Nanobody mutations against an HD phosphohydrolase

The target is a predicted metal-dependent phosphohydrolase of the HD superfamily, from Dokdonia.

Target sequence: MENKHIYQDWLSLTQTKHTTISAACFMEVEKQYTQPNRYYHTLDHVAQLFDQIKLLKHSKTEIRLLVHVALFHDVIYDYKSTDNEFQSAQFATKWLTTLGIEMTSVDSINDMIIATATHTSDCPLTKVFLDMDLSILGATPEKYQQYCNDIRKEYQKIPLFLYKQGRKRFLKQLLSRNWIFQTKHFQVAFEDNARKNMKKELEEYSK

Starting nanobody, numbered sequentially along the chain: EVQLVESGGGLVQAGGSLRLSCVASGIILSKEVMAWYRQPPGNERDWVATIFEDETVYADSVKGRFTVSRDNAKNTLYLQMNSLEPEDTATYYCWDVLKDIWGQGTLVTVSS

Folding the sequences together gives this model.
């Protein structure tokens, strides 16, 4: 186990006991996130989500759900697959059940992970997670550029022309919305920067 | 080839006890994350308990009534079920969590 600080944060924030079983779970999670083709969807992404969750004023129960979602939501990631979120939710359900997490929480976590496929939900807590997952769009220009470079590397086997078409479609769809972010906090904190970053990237791809 | 074979199921009256066995071949149980699951008739599989090394975790519905143990010399996992209730009626499976290998199951019927 090389990422002990993320393991310790996961256990602390979810009030999960350290056991041989929790360690076995995290070793499997770590194995998935450290696959060679991971450049953005790494444990650094998980750590940044944990940092955002630590700043929230939600209940301990809600924090526990968000931290589990953050750890597991990208645990299965294949750039060719159309069901990464479903497979990640199955991975989470398997391990959280194996750890003895109560079934209503496991079901909620499963549903929140699946919602990351569409970035839409009517559930207030799920909206918070979806906004955190997208908050990189509203980061500093330097962090946004690093994110763009890392995503390109994950899709490096896709011809550049096709990658650009898909990326431009994604950017245009988000920019066409009245709000990229679904919650007031993230709208205030990230909306303007996200639009600025994404418009700049879209202009660069039009050259 | 890895195989898991459950046995010890049967008919028991409510309040009774039963011990299930899961004999493994092709793996060393003491080095595996092992679980017991059960499938009530017409329902999905429900988690019962997990064991890895010397640590165990139990579903709330079985805490205090069920105990998982392991005999390393026989490479056998046990589920001791006490104070059985009709709702414990199910096919019981052992599962190697990491290798994703299931046994064929053993039926437990608890009569009222």

All structures and changes in binding are computed predictions, not measurements.

1. The binder's Phe52, in CDR2, rests against target Thr20, Ile21 and Ala24, and its backbone hydrogen-bonds to Thr20. What does Phe52→Leu do? It is predicted to weaken binding greatly, and the model cannot place the variant reliably. Leucine may cover this helical patch less well than a flat ring. The starting design remains the current lead.

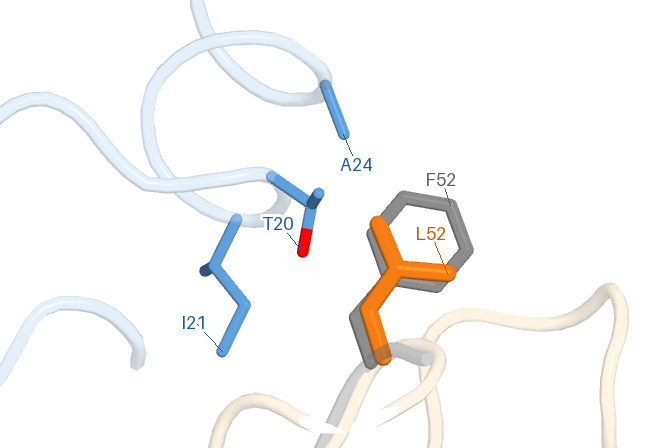
Phe52→Leu beside target Thr20, Ile21 and Ala24, with the old side chain gray, the new one orange and target residues blue. Only one of the repeated predictions is pictured each time, with dashes for its possible hydrogen bonds; the description keeps to bonds found in a majority of the models.

2. How does Val57→Lys fare, given that this CDR2 valine only grazes target Ile21, Leu99 and Gly100? Predicted binding weakens sharply, so valine stays. No dependable pose emerges, but a long, charged side chain may suit these nonpolar neighbors poorly.

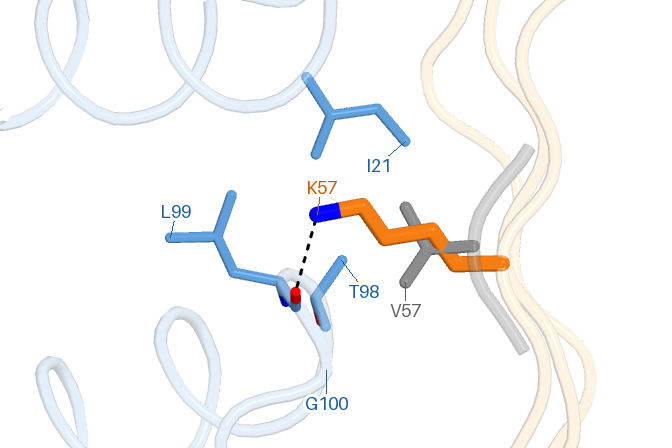
Val57→Lys with target Ile21, Thr98, Leu99 and Gly100.

3. In CDR3, Leu98 lies against the target's Glu28 and Trp95. What follows from Leu98→Glu? The mutation is predicted to weaken binding and is dropped. Its contacts are uncertain, though the new carboxylate could repel Glu28 and would offer the tryptophan less nonpolar surface.

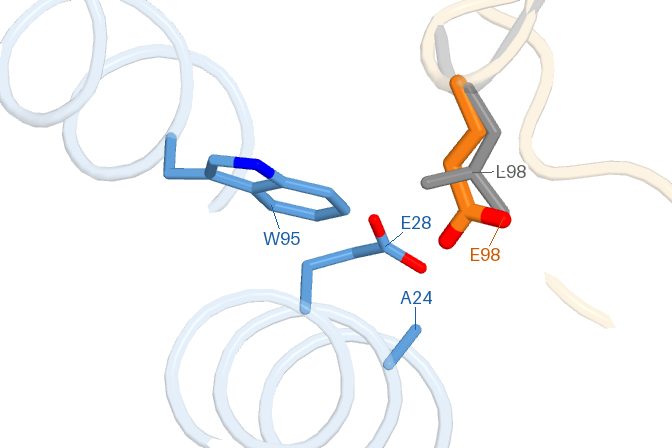
Leu98→Glu overlaid on the earlier pose, with target Ala24, Glu28 and Trp95.

4. Glu55 in CDR2 touches target Thr19 and Thr20 and hydrogen-bonds to the backbone of Thr20. What happens with Glu55→Gln? The model predicts much weaker binding, and glutamate is retained. The variant has no clear placement. Since glutamine has nearly the same shape, the charged carboxylate may be what matters, as a stronger hydrogen-bond acceptor.

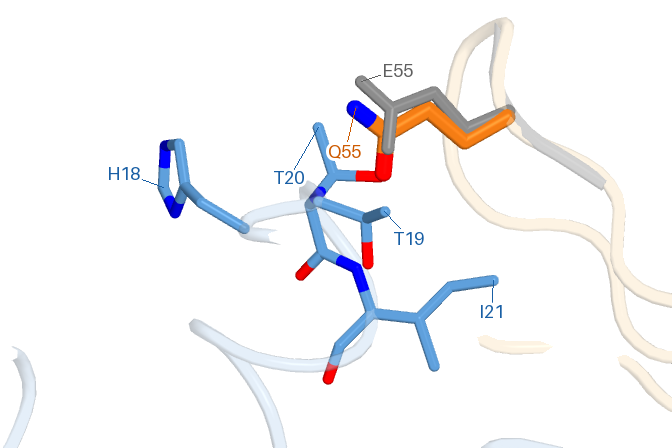
Glu55→Gln overlaid on the earlier pose, with target His18, Thr19, Thr20 and Ile21.

5. Thr50 in CDR2 contacts target Ile21 and Thr98, hydrogen-bonding to the latter's backbone, while Phe52 covers Thr20, Ile21 and Ala24. What comes of Thr50→Leu + Phe52→Tyr? The pair is predicted to weaken binding severely and is discarded. The pose is unresolved. Leucine removes a hydroxyl and tyrosine adds one at a largely nonpolar contact, so either could be responsible.

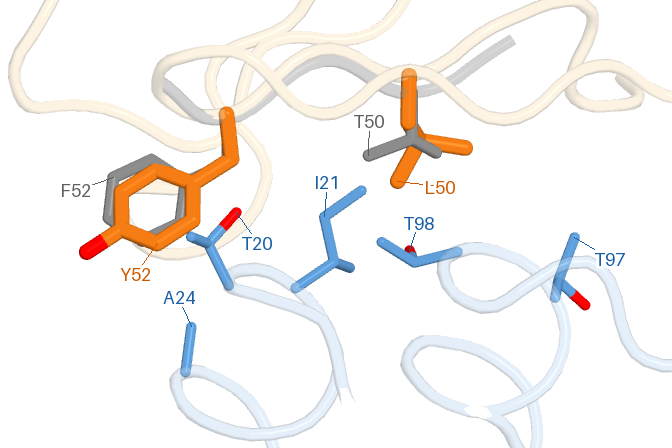
Thr50→Leu + Phe52→Tyr overlaid on the earlier pose, with target Thr20, Ile21, Ala24, Thr97 and Thr98.

6. Val33 in CDR1 brushes target Ala24 and Thr98, and Thr50 has its hydrogen bond to the Thr98 backbone. How does Val33→Thr + Thr50→Gln compare with the current lead? Predicted binding is far weaker, and neither mutation is kept. The model finds no convincing arrangement. Glutamine may be too long to preserve the bond, but this round cannot separate the two changes.

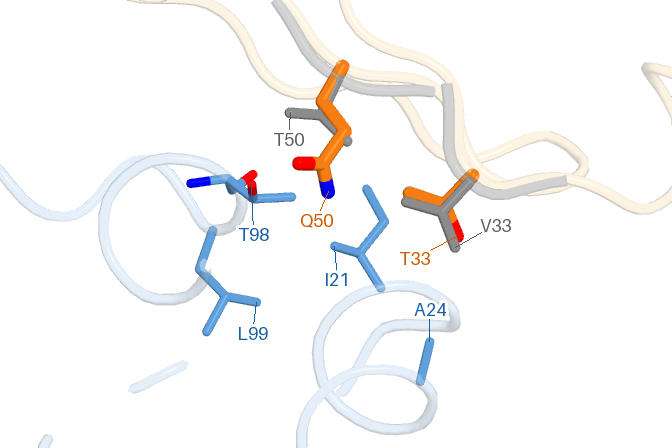
Val33→Thr + Thr50→Gln overlaid on the earlier pose, with target Ile21, Ala24, Thr98 and Leu99.

7. What does Glu55→Thr do where the binder's glutamate meets target Thr19 and Thr20? It is expected to weaken binding substantially and is set aside. With no trustworthy pose, one can only infer that a short, neutral side chain cannot replace the carboxylate.

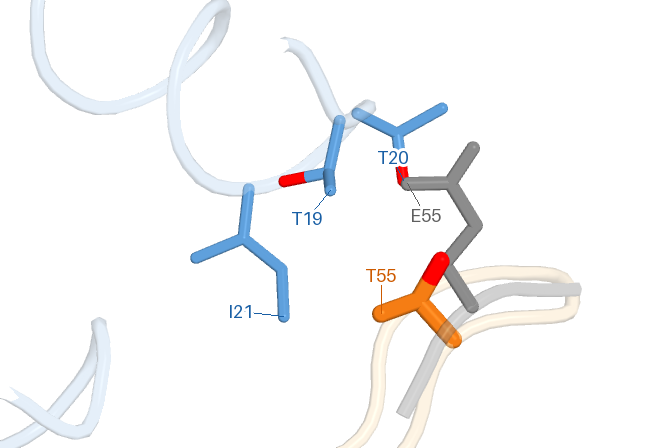
Glu55→Thr with target Thr19, Thr20 and Ile21.

8. Val57 makes only glancing contact with target Ile21, Leu99 and Gly100. What is the effect of Val57→Ala? A large weakening is predicted, so the current lead stands. The variant's position is uncertain, and such faint contacts do not explain the loss. With both lysine and alanine disfavored, valine's branched shape may support the binder's local structure.

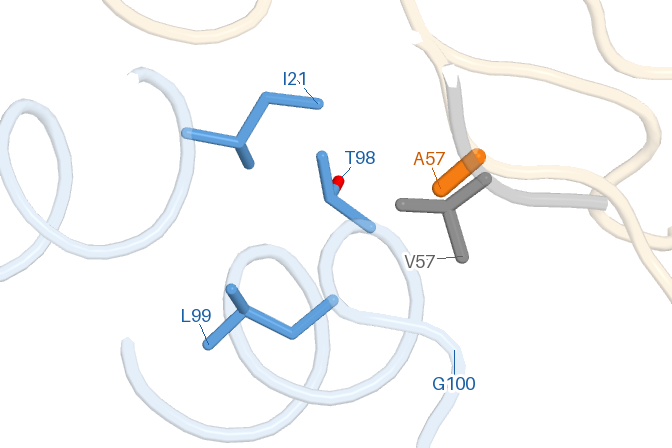
Val57→Ala with target Ile21, Thr98, Leu99 and Gly100.

9. How does Glu55→Met play out at the contact with target Thr19 and Thr20? Computed binding weakens markedly, and the mutation is dropped. No reliable complex is found. Methionine offers length without charge, which again suggests a need for the carboxylate.

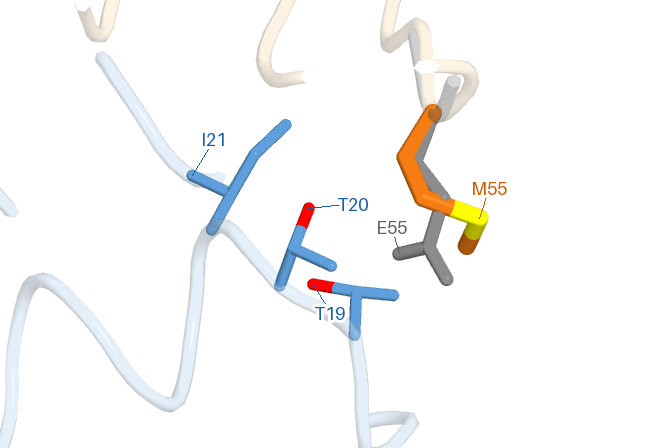
Glu55→Met overlaid on the earlier pose, with target Thr19, Thr20 and Ile21.

10. Glu53 in CDR2 leans on target Thr20, and Leu98 on target Glu28 and Trp95. What does Glu53→Leu + Leu98→Val bring? The pair is predicted to strengthen binding greatly, and this variant becomes the current lead. Both new residues keep their predecessors' partners, and the binder's Glu55 gains a further hydrogen bond to Thr20. Leucine may suit the threonine's methyl group, and valine may let CDR3 settle better, but neither can be credited alone.

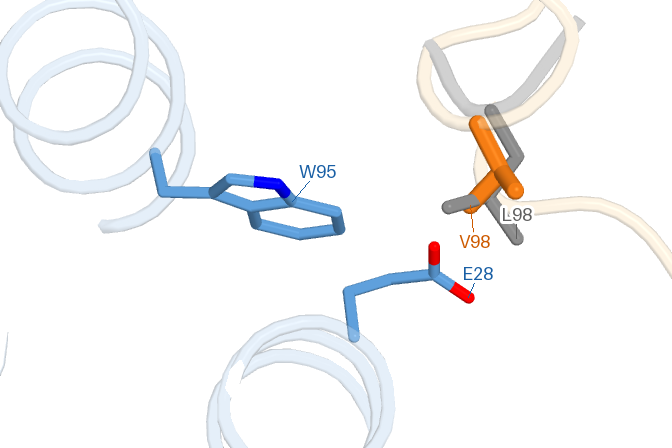
Leu98→Val with target Glu28 and Trp95.

11. What does Val33→Thr do by itself, where the binder's valine skims target Ala24 and Thr98? The prediction is much weaker binding, so Val33 stays. The pose is undetermined. Because the two residues are similar in shape, the added polarity is the likely cause, and it may also have contributed in round 6.

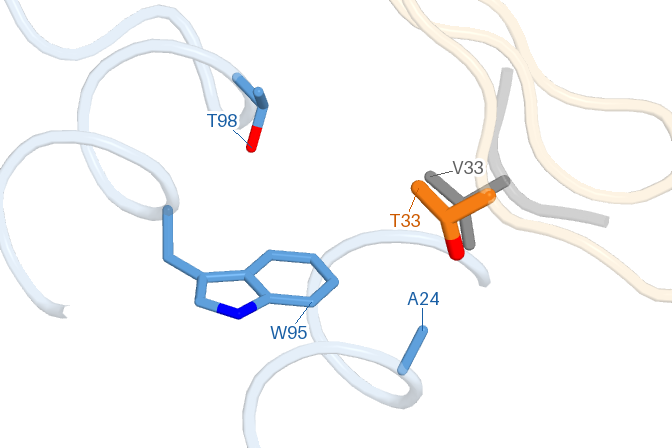
Val33→Thr with target Ala24, Trp95 and Thr98.

12. The binder's Leu53 now rests on target Thr20. How does Leu53→Pro fare? It is predicted to weaken binding heavily and is not kept. The model gives no firm placement. Proline restricts the backbone and could distort CDR2 right beside Phe52 and its hydrogen bond.

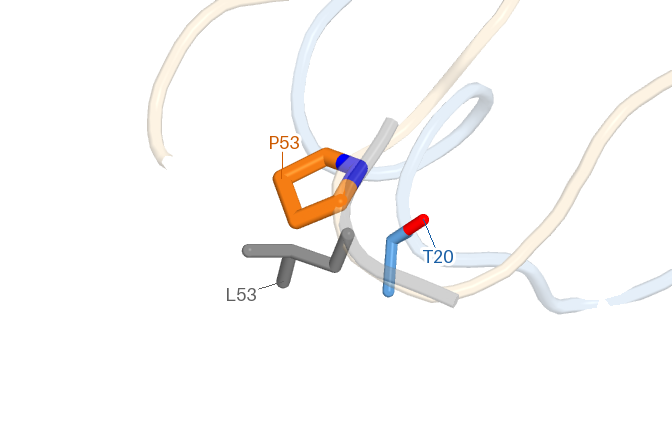
Leu53→Pro overlaid on the earlier pose, with target Thr20.

13. Asp100 in CDR3 has no consistent contact with the target. What results from Asp100→Glu? Predicted binding strengthens, and the mutation joins the current lead. Glu100 lies against target Lys94 and forms a salt bridge with it, while the binder's Val97 also gains packing against that lysine. The extra methylene probably brings the negative charge within reach.

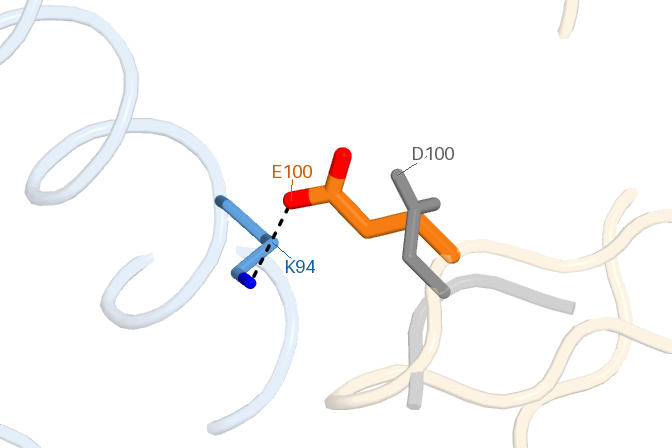
Asp100→Glu with target Lys94.

14. Leu29 in CDR1 makes no lasting target contact, whereas Val98 touches target Glu28 and Trp95. What does Leu29→Ile + Val98→Leu do? Together they are predicted to weaken binding, and both are dropped. Ile29 stays clear of the target and Leu98 keeps the same partners. The binder's Val57 gains contact with target Ile21, but Glu55 loses the hydrogen bond acquired in round 10. This hints that valine at 98 seats the binder better, although Ile29 could also be responsible.

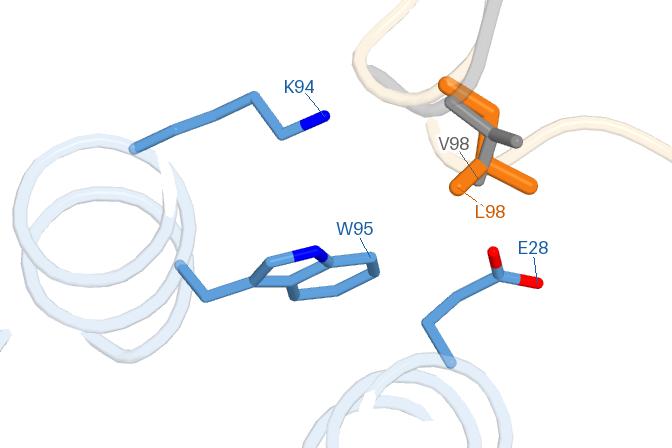
Val98→Leu with target Glu28, Lys94 and Trp95.

15. What happens with Phe52→Trp, at the binder's ring over target Thr20, Ile21 and Ala24? Binding is predicted to weaken drastically, so phenylalanine remains. No credible pose results. The larger indole may not fit, which would make size important as well as aromatic character.

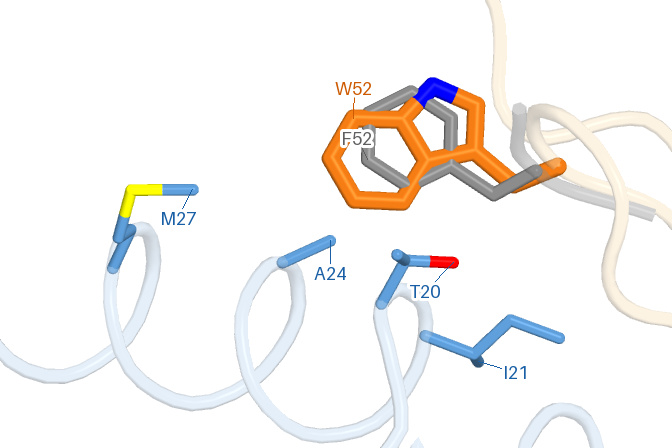
Phe52→Trp with target Thr20, Ile21, Ala24 and Met27.

16. Val97 in CDR3 nestles against target Lys94, Trp95 and Thr98, and its backbone hydrogen-bonds to Lys94. How does Val97→Trp compare? The model predicts far weaker binding, leaving the current lead unchanged. The new contacts cannot be established, but so bulky a residue probably pushes CDR3 away from the helix.

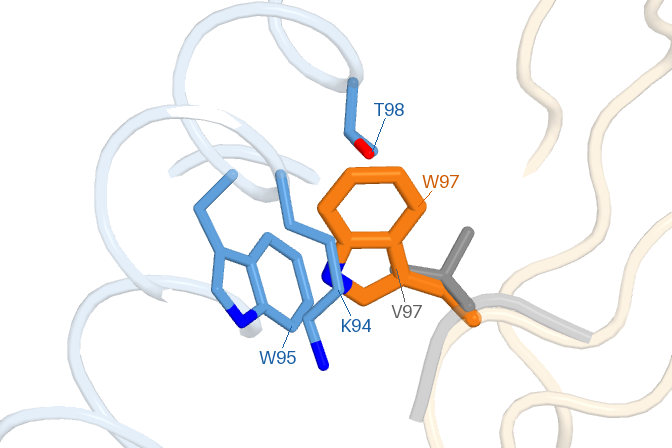
Val97→Trp overlaid on the earlier pose, with target Lys94, Trp95 and Thr98.

17. Phe52 still covers target Thr20, Ile21 and Ala24. What does Phe52→Leu do in the current lead? As in round 1, it is predicted to weaken binding greatly and is discarded. Leu52 keeps the backbone hydrogen bond and touches Thr20 and Ile21, but misses Ala24. The binder's Thr50 also loses contact with target Ile21, and Val97 with target Thr98. The ring thus seems both to fill the patch and to steady the surrounding interface.

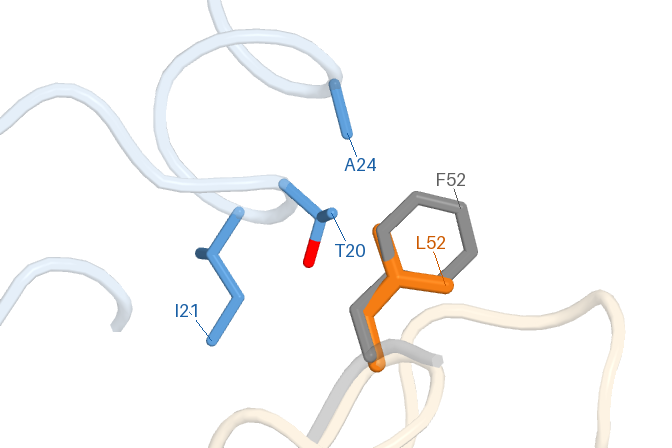
Phe52→Leu with target Thr20, Ile21 and Ala24.

18. Glu55 touches target Thr19 and hydrogen-bonds to Thr20, while Glu100 pairs with target Lys94. What follows from Glu55→Asp + Glu100→Asn? Predicted binding weakens steeply, and neither mutation is carried forward. The binder shifts position, and neither new residue holds a stable target contact. Aspartate may be too short, and asparagine lacks both length and charge, but their separate effects are unknown.

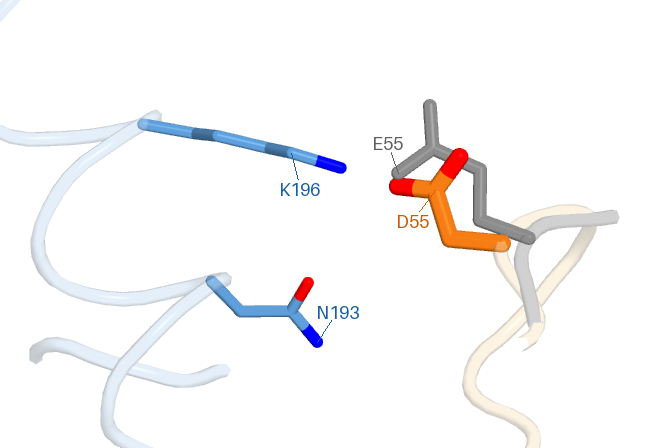
Glu55→Asp, with the earlier binder overlaid on the variant's pose, beside target Asn193 and Lys196.

The best design is the one from round 13, carrying Glu53→Leu + Leu98→Val + Asp100→Glu. It is predicted to bind far more strongly than the starting nanobody, with a confidently modelled interface.

Final sequence: EVQLVESGGGLVQAGGSLRLSCVASGIILSKEVMAWYRQPPGNERDWVATIFLDETVYADSVKGRFTVSRDNAKNTLYLQMNSLEPEDTATYYCWDVVKEIWGQGTLVTVSS

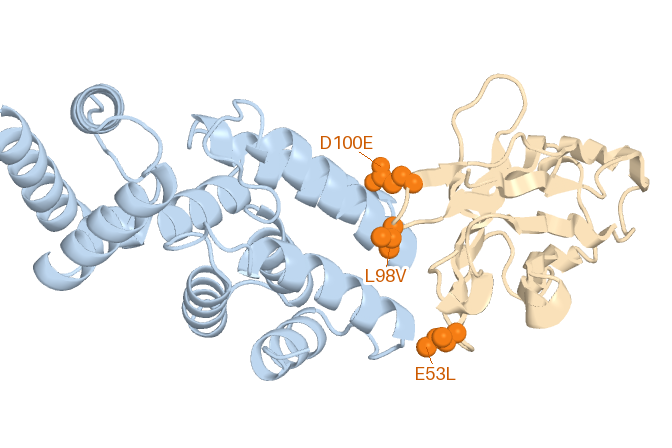
The whole final complex, with the target pale blue, the binder pale orange and side chains that differ from the start as orange spheres.

The predictions favor close nonpolar packing on the target's helices, supported by well-placed glutamates. Around target Thr19 to Ala24, they favor phenylalanine at binder position 52 and glutamate at 55, which appears to need both its charge and its length. Leucine at 53 belongs to the best design, though its benefit was only seen together with Val98.

Around target Lys94 to Gly100, the predictions favor a compact valine at binder position 97 and a glutamate at 100 long enough to reach Lys94. The binder's Val98 gives a small nonpolar contact with target Glu28 and Trp95, and Thr50 hydrogen-bonds to the target's Thr98 backbone, although Thr50 was never changed alone. Valines at 33 and 57 are worth keeping despite their modest contacts. The binder's Trp47 and Trp95, never mutated, add packing against target Thr97 and Gly100, and against Lys94, respectively.

The binder changes to avoid, on these predictions, are leucine or tryptophan at 52, proline at 53, neutral residues at 55, threonine at 33, lysine or alanine at 57, great bulk at 97, and a negative charge at 98 facing the target's Glu28.